# Substitutions in a minibinder against a bacterial DUF4252 domain-containing protein

The target was a bacterial DUF4252 domain-containing protein.

Target sequence: MKKLIATSLFLLATVSGFSQSVFDKYENKNSVSAMVINKSMFSLLAKFDVVAEDQETSDFIDIATSIQSLKVFTTTDKEVAQDMSNDVSQYLKSTKLTELMRFTDQKSQVKFYVREGRDDSHVKELLMFVSGISQFENLDINGRKIETVLLSLTGDIDLNKINALITKMNLPQELNKVNQKSKA

Starting binder: QQQQSVKERLKDLYNKAEEQYEKFKKRGVNSPVEFAIFLAFKFVYELVKKGLEKLEEEEEEEEEEEEEEEEE

Co-folded model of the target and the binder:
């Protein structure tokens, strides 16, 4: 009885660290394109002066210092895509991640999962899993259709700042700045 | 040294993210699923682009400060 309790506590501790270790095998797999940003990669930026003249640079510094890890995996291999799906399913069973939302378009699906942070606007983990996307024309790597995308973001993530950053970077003003310089 | 290794990794990430991001910019986005994928690549691209720009600015400022100190 006491040994089983100790074993259970050990498993819980290992599960809490699993988000990075479960997906680590995809970081160096030939059929997987991996984009990995860890905290040490941004730690140099956190040492620089955070008092900036513009709001966009200030928002970037705030977000960059809040990220523990950001990983994006894409694969064109159907067997690897199935492996990722299985790993995500197992990870969800052993963690406090809950489904935030899903989007379905015919055969394709995106699911977002979060692990709650310190309040309603913060999360400790965001997981996005995309499947059934090989039907999208020209979504490829070297001419091979992308089968799935997996995004893992961990840290002390303010969803409002993430949304604001993504929205600002999509604004026509950024495109207009580039076009104005090109036309002048 | 460690800063140089980080810069090289950021450049590699920039190139990977830019390839996918630019493909989406040219095609546009026609579904919520495509939009989610586009946002993932855009987020990496913009984050790494800003990181590289800031890192290069700090390197230039350090070089200027060293030159001013040597003028004594």
């Amino acid at each position: 009885m006491k040994k089983l309790i100790a074993t259970s506590l050990f498993l819980l501790a290992t599960v809490s660290g699993f988000s990075q270790s479960v997906f680590d095998k995809y970081e160096n797999k030939n059929s997987v394109s991996a984009m990995v940003i860890n905290k040490s990669m941004f730690s140099l930026l956190a040492k620089f002066d955070v008092v900036a003249e513009d709001q966009e640079t200030s928002d970037f510094i705030d977000i960059a210092t809040s990220i523990q890890s950001l990983k994006v995996f894409t694969t064109t291999d159907k067997e690897v895509a199935q492996d990722m799906s299985n790993d995500v399913s197992q990870y969800l069973k052993s963690t406090k991640l809950t489904e935030l939302m899903r989007f379905t378009d015919q055969k394709s699906q995106v699911k977002f999962y979060v692990r709650e942070g310190r309040d309603d606007s913060h999360v400790k983990e965001l997981l996005m899993f995309v499947s059934g996307i090989s039907q999208f024309e020209n979504l490829d790597i070297n001419g091979r259709k992308i089968e799935t995308v997996l995004l893992s973001l961990t840290g002390d993530i303010d969803l409002n700042k993430i949304n604001a950053l993504i929205t600002k970077m999509n604004l026509p003003q950024e495109l207009n700045k580039v076009n104005q310089k090109s036309k002048a | 040294q460690q800063q140089q290794s980080v810069k090289e990794r950021l450049k590699d990430l920039y190139n990977k993210a830019e390839e996918q991001y630019e493909k989406f910019k040219k095609r546009g986005v026609n579904s919520p699923v495509e939009f989610a994928i586009f946002l993932a690549f855009k987020f990496v691209y913009e984050l790494v682009k800003k990181g590289l720009e800031k890192l290069e600015e700090e390197e230039e400022e350090e070089e200027e400060e060293e030159e001013e100190e040597e003028e004594e």

All structures and outcomes here were computed, and none was tested experimentally.

## Step 1: L13V and L55D

With L13V and L55D, predicted binding deteriorated sharply, and the starting design was kept. Binder Leu13, in the first helix, had rested against target Met35 and Ile37, while Leu55, in the second, had grazed target Phe48. The variant could not be placed reliably on the target. Shortening one leucine or putting a charge near Phe48 may have been responsible.

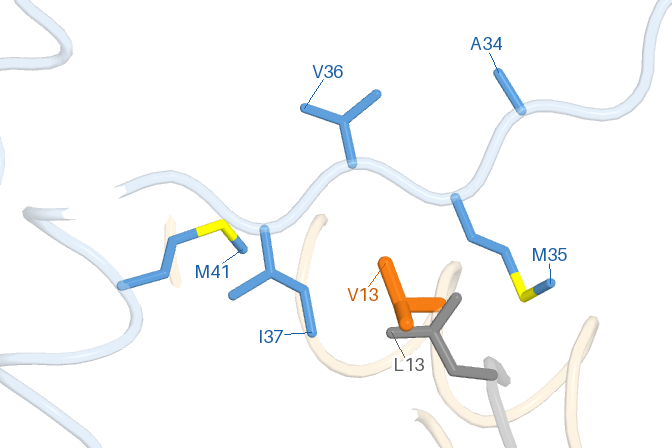
L13V near target Met35 and Ile37, with the old side chain gray, the new one orange and target residues blue. Dashes in these pictures mark polar contacts in a single prediction; the text goes by what most predictions agree on, which may be fewer bonds.

## Step 2: V33T

The V33T variant bound more favorably in the model and became the best design so far. Early in the second helix, binder Val33 had lain against target Phe103, Ser108, Gln109, Val110 and Phe136. Threonine kept much of that packing and hydrogen-bonded to target Asp105 and Ser108. A hydroxyl on a similarly sized side chain probably suited this partly polar site.

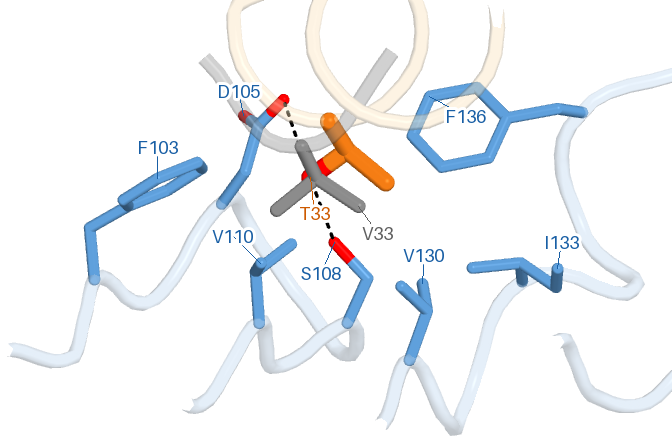
V33T among target Asp105, Ser108, Val110 and Phe136.

## Step 3: Q20K and F35Y

For Q20K with F35Y, the predicted result was essentially no change, and neither was kept. Binder residue 20 traded light contact with target Asp140 and Ile141 for a hydrogen bond to target Ser33. Binder residue 35 shifted from target Asn170 to Leu175. Binder Ala17 lost target Met35 while other packing appeared, so gains and losses may have cancelled.

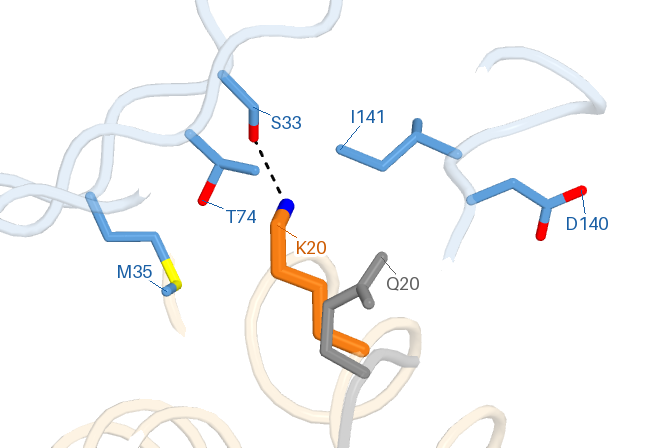
Q20K near target Ser33, Asp140 and Ile141.

## Step 4: K16R and G51L

With K16R and G51L, predicted affinity rose, and both were carried forward. Binder Arg16 retained lysine's hydrogen bond to the target Ala34 backbone and its packing on Met35, and also bonded to target Ser33. In the second helix, binder Gly51 had scarcely reached target Leu45 and Phe60; leucine packed against both and against Phe42. Either the added bond or the better-filled hydrophobic patch could explain the gain.

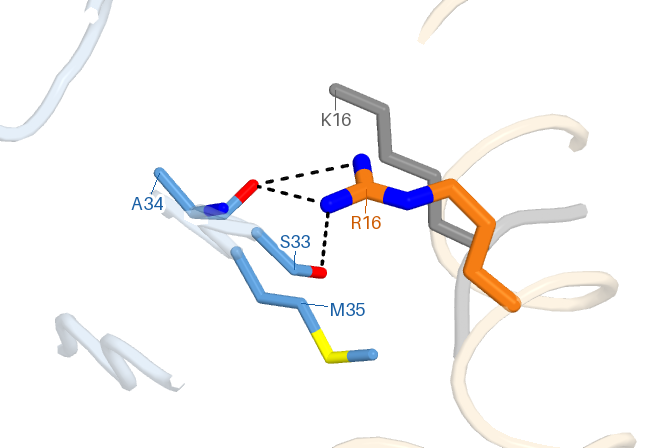
K16R beside target Ser33, Ala34 and Met35.

## Step 5: L10V and R16S

After L10V and R16S, modelled binding deteriorated greatly, and the pair was dropped. Binder residue 10 only brushed target Met41 before and after. Binder Ser16 lost arginine's hydrogen bonds to target Ser33 and Ala34 and most of its contact with Met35. Serine's short reach was the likelier cause, though it was not tested alone.

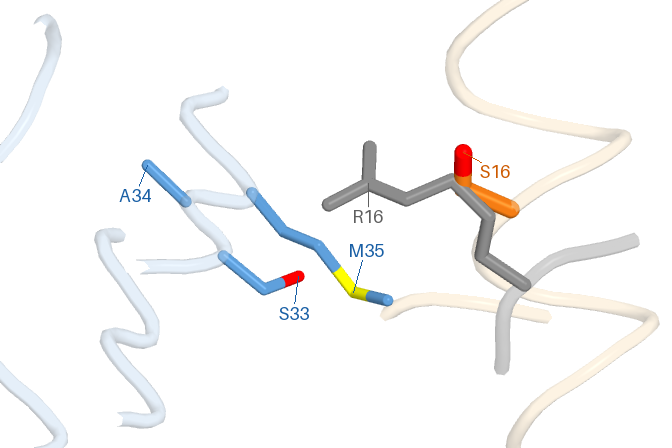
R16S beside target Ser33, Ala34 and Met35.

## Step 6: A40W and E58M

The A40W and E58M variant was predicted to bind far less favorably than the best design so far and was discarded. Binder Ala40 had lightly touched target Met128 and Leu151, and Glu58 had leaned on target Phe48. No reliable complex emerged. Tryptophan may have been too large for the space facing that target sheet, but the methionine could not be ruled out.

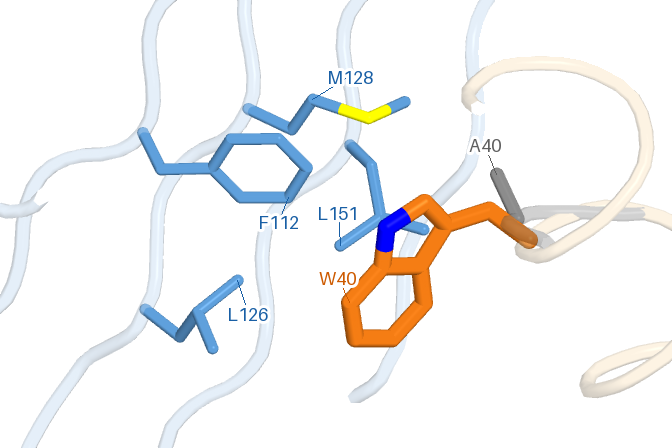
A40W facing target Phe112, Leu126, Met128 and Leu151.

## Step 7: Q2D and L55V

For Q2D with L55V, the computed outcome was about level, and neither was adopted. Binder residue 2 had no lasting target contact in either form, and Val55 skimmed target Phe48 as leucine had. Both positions appeared peripheral.

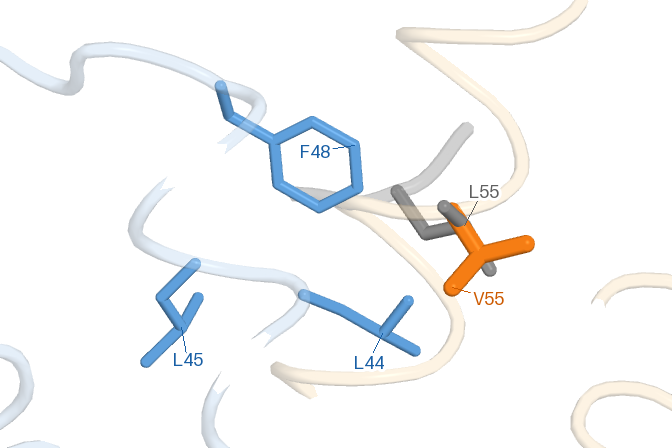
L55V near target Leu44, Leu45 and Phe48.

## Step 8: R16V

With R16V alone, predicted affinity fell steeply, so arginine stayed. Binder Val16 still packed on target Met35 but could not hydrogen-bond to Ser33 or the Ala34 backbone. Binder Ala17 and Ile37 also lost packing, on target Met35 and Ile133 respectively. This isolated substitution suggested that position 16 needed a long hydrogen-bond donor to reach the target strand.

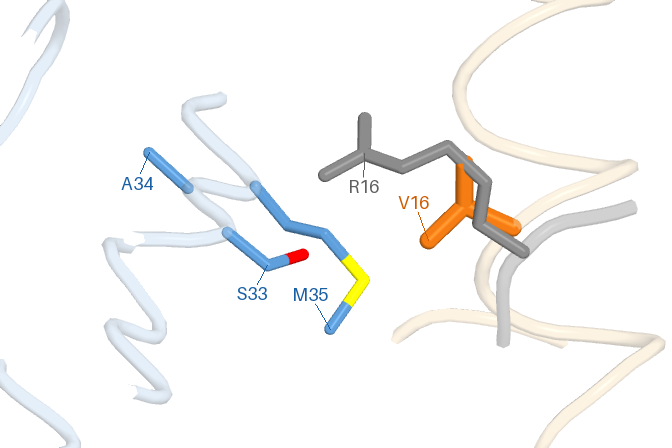
R16V beside target Ser33, Ala34 and Met35.

## Step 9: L13I and K25N

With L13I and K25N, predicted binding improved, and both joined the best design so far. Binder Ile13 kept target Met35 but gave up leucine's contact with target Ile37. Binder residue 25 went from grazing target Glu174 to packing on Leu175, and binder Ile37 gained target Leu139. The helices may have settled more comfortably, but these contacts did not clearly explain the gain.

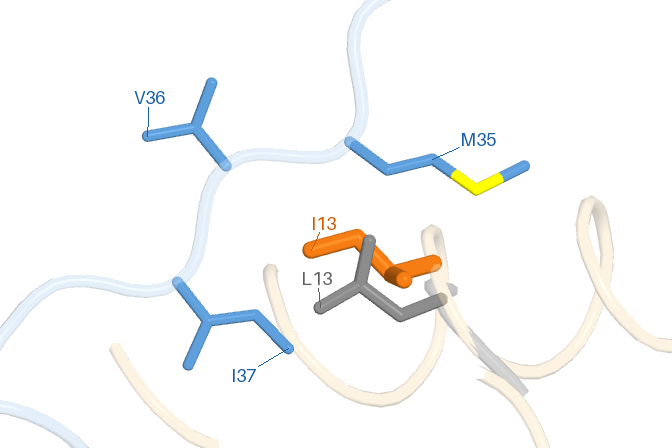
L13I near target Met35, Val36 and Ile37.

## Step 10: T33F and F38H

The T33F and F38H variant bound less favorably in the model and was set aside. Binder Phe33 spread over more of the target, including Phe103, Gln109 and Ile133, but lost threonine's hydrogen bond to Ser108. Binder residue 38 made no consistent target contact either way. As in step 2, a small polar side chain seemed preferable at 33, although histidine may have contributed.

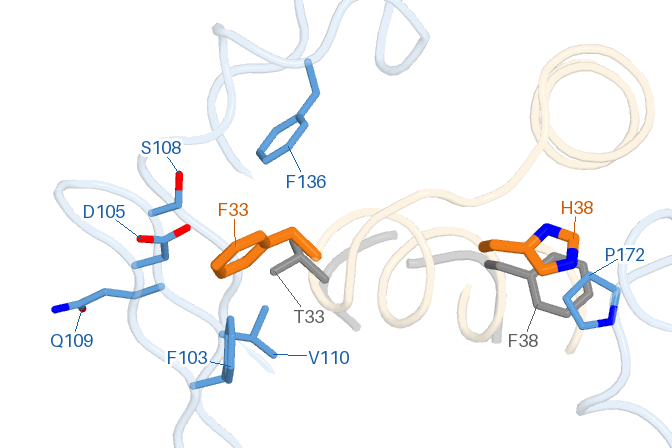
T33F and F38H with target Phe103, Asp105, Ser108, Phe136 and Pro172.

## Step 11: R16F and S31F

For R16F with S31F, the prediction was a large loss, and neither was kept. Binder Phe16 lay against target Ser33, Met35 and Ile141 without arginine's hydrogen bonds, and binder Gln20 lost its bond to the target Asp140 backbone. In the binder's loop, Phe31 pressed on target Asp105 and Phe136, which serine had only brushed. Given step 8, the missing donor at 16 was the likely cause.

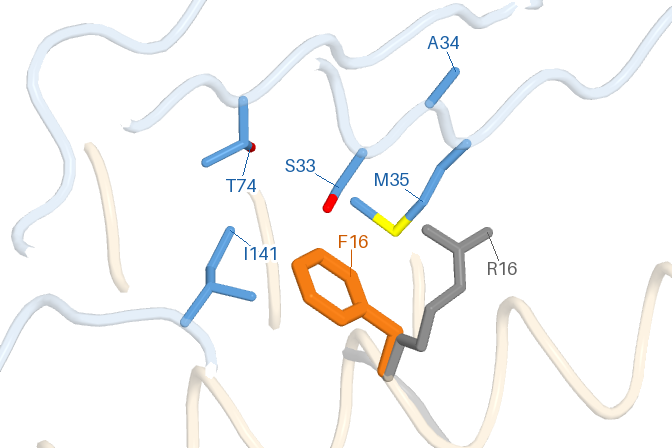
R16F near target Ser33, Ala34, Met35 and Ile141.

## Step 12: L55V and E56L

With L55V and E56L, predicted affinity stayed roughly level, and the pair was not retained. Binder Leu55 by now packed on target Leu44 and Phe48, whereas valine just grazed Leu44. Binder residue 56 stayed clear of the target. The packing at 55 apparently counted for little.

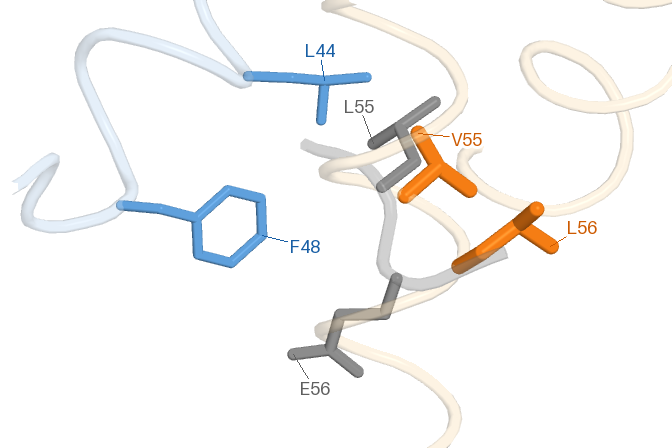
L55V and E56L with target Leu44 and Phe48.

## Step 13: F24I and A36V

After F24I and A36V, computed binding improved, and both were carried forward. Binder Ile24 kept phenylalanine's contact with target Leu139. Binder Ala36 had touched target Val110; valine instead reached Phe103 and Met128. Nearby, binder Thr33 gained side-chain and backbone hydrogen bonds to target Asp105. Slightly more bulk at 36 plausibly seated the helix better, though isoleucine's share was unknown.

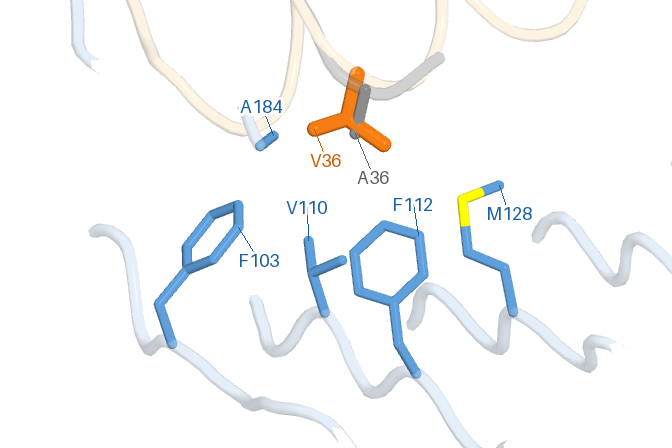
A36V among target Phe103, Val110, Phe112 and Met128.

## Step 14: E34W and E46Q

The E34W and E46Q variant was predicted to bind much less favorably and was dropped. Binder Glu34 had packed on target Phe136 and hydrogen-bonded to Asn138; tryptophan instead met Ile133, Glu137 and Leu139. Binder Gln46 kept target Met169 and added Phe60. Binder Gln20 lost its hydrogen bond, and Lys23 its salt bridge, to target Asp140, suggesting that the large ring had disturbed this target loop.

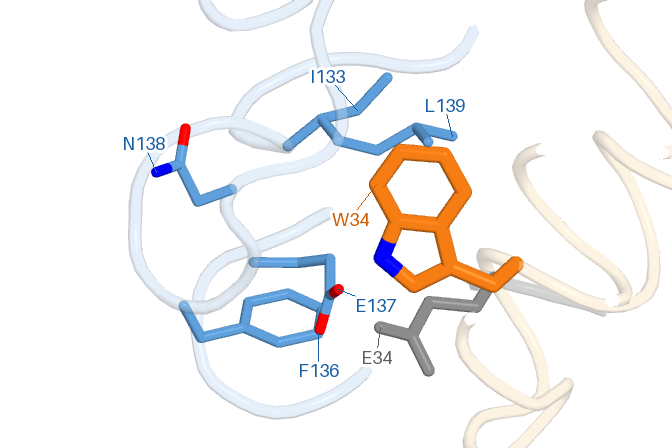
E34W against the target loop from Ile133 to Leu139.

## Step 15: R27G and E34L

For R27G with E34L, the model gave no clear change, and neither was kept. Binder Gly27 lost arginine's salt bridge to target Asp140 and its bond to the Glu137 backbone. Binder Leu34 exchanged target Asn138 for Leu139 while keeping Phe136, and binder Thr33 lost target Asp105. New contacts, including a hydrogen bond from the binder Ile24 backbone to target Asn138, may have compensated. Bulk, more than lost polarity, therefore seemed to be tryptophan's problem in step 14.

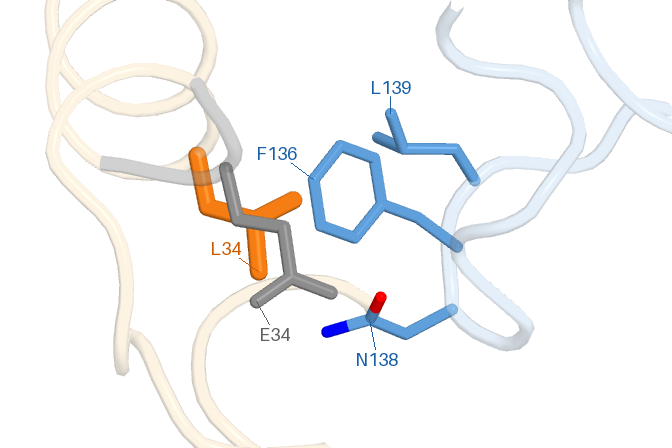
E34L near target Phe136, Asn138 and Leu139.

## The final design

The best design overall came from step 13 and carried L13I, K16R, F24I, K25N, V33T, A36V and G51L. It was predicted to bind far better than the start, with a confidently modelled interface.

Final binder: QQQQSVKERLKDIYNRAEEQYEKINKRGVNSPTEFVIFLAFKFVYELVKKLLEKLEEEEEEEEEEEEEEEEE

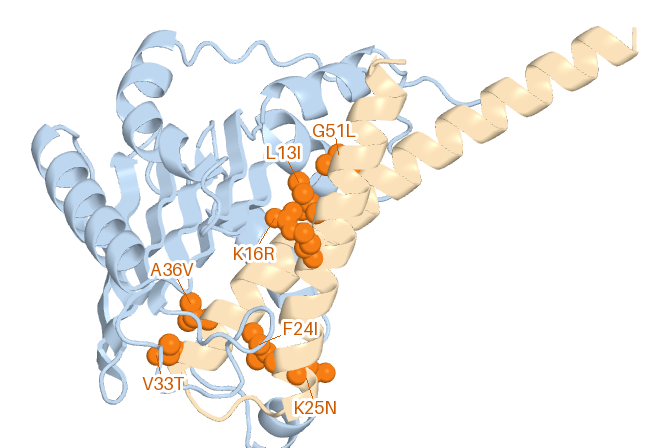
The final complex, with the target pale blue, the binder pale orange and side chains that differ from the start as orange spheres.

## What the predictions favored

Single substitutions supported a long hydrogen-bond donor at binder position 16 and a small hydroxyl-bearing side chain at 33. Arg16 held the target Ala34 backbone and Met35, though its Ser33 bond was absent from the final model. Thr33 bonded to target Ser108 and, less consistently, Asp105.

Elsewhere, the predictions favored medium-sized aliphatic residues, on evidence from paired substitutions: binder Ile13 on target Met35, Ile24 on Leu139, Val36 on Phe103 and Met128, and Leu51 on Phe42 and Leu45. They also favored designs in which binder Gln20 and Lys23 kept hold of target Asp140.

The predictions argued against serine, valine or phenylalanine at binder position 16 and, less conclusively, against large aromatics at 33, 34 and 40 or the combination of Val13 with Asp55. Positions 2 and 56 appeared free to vary, and 55 tolerated valine.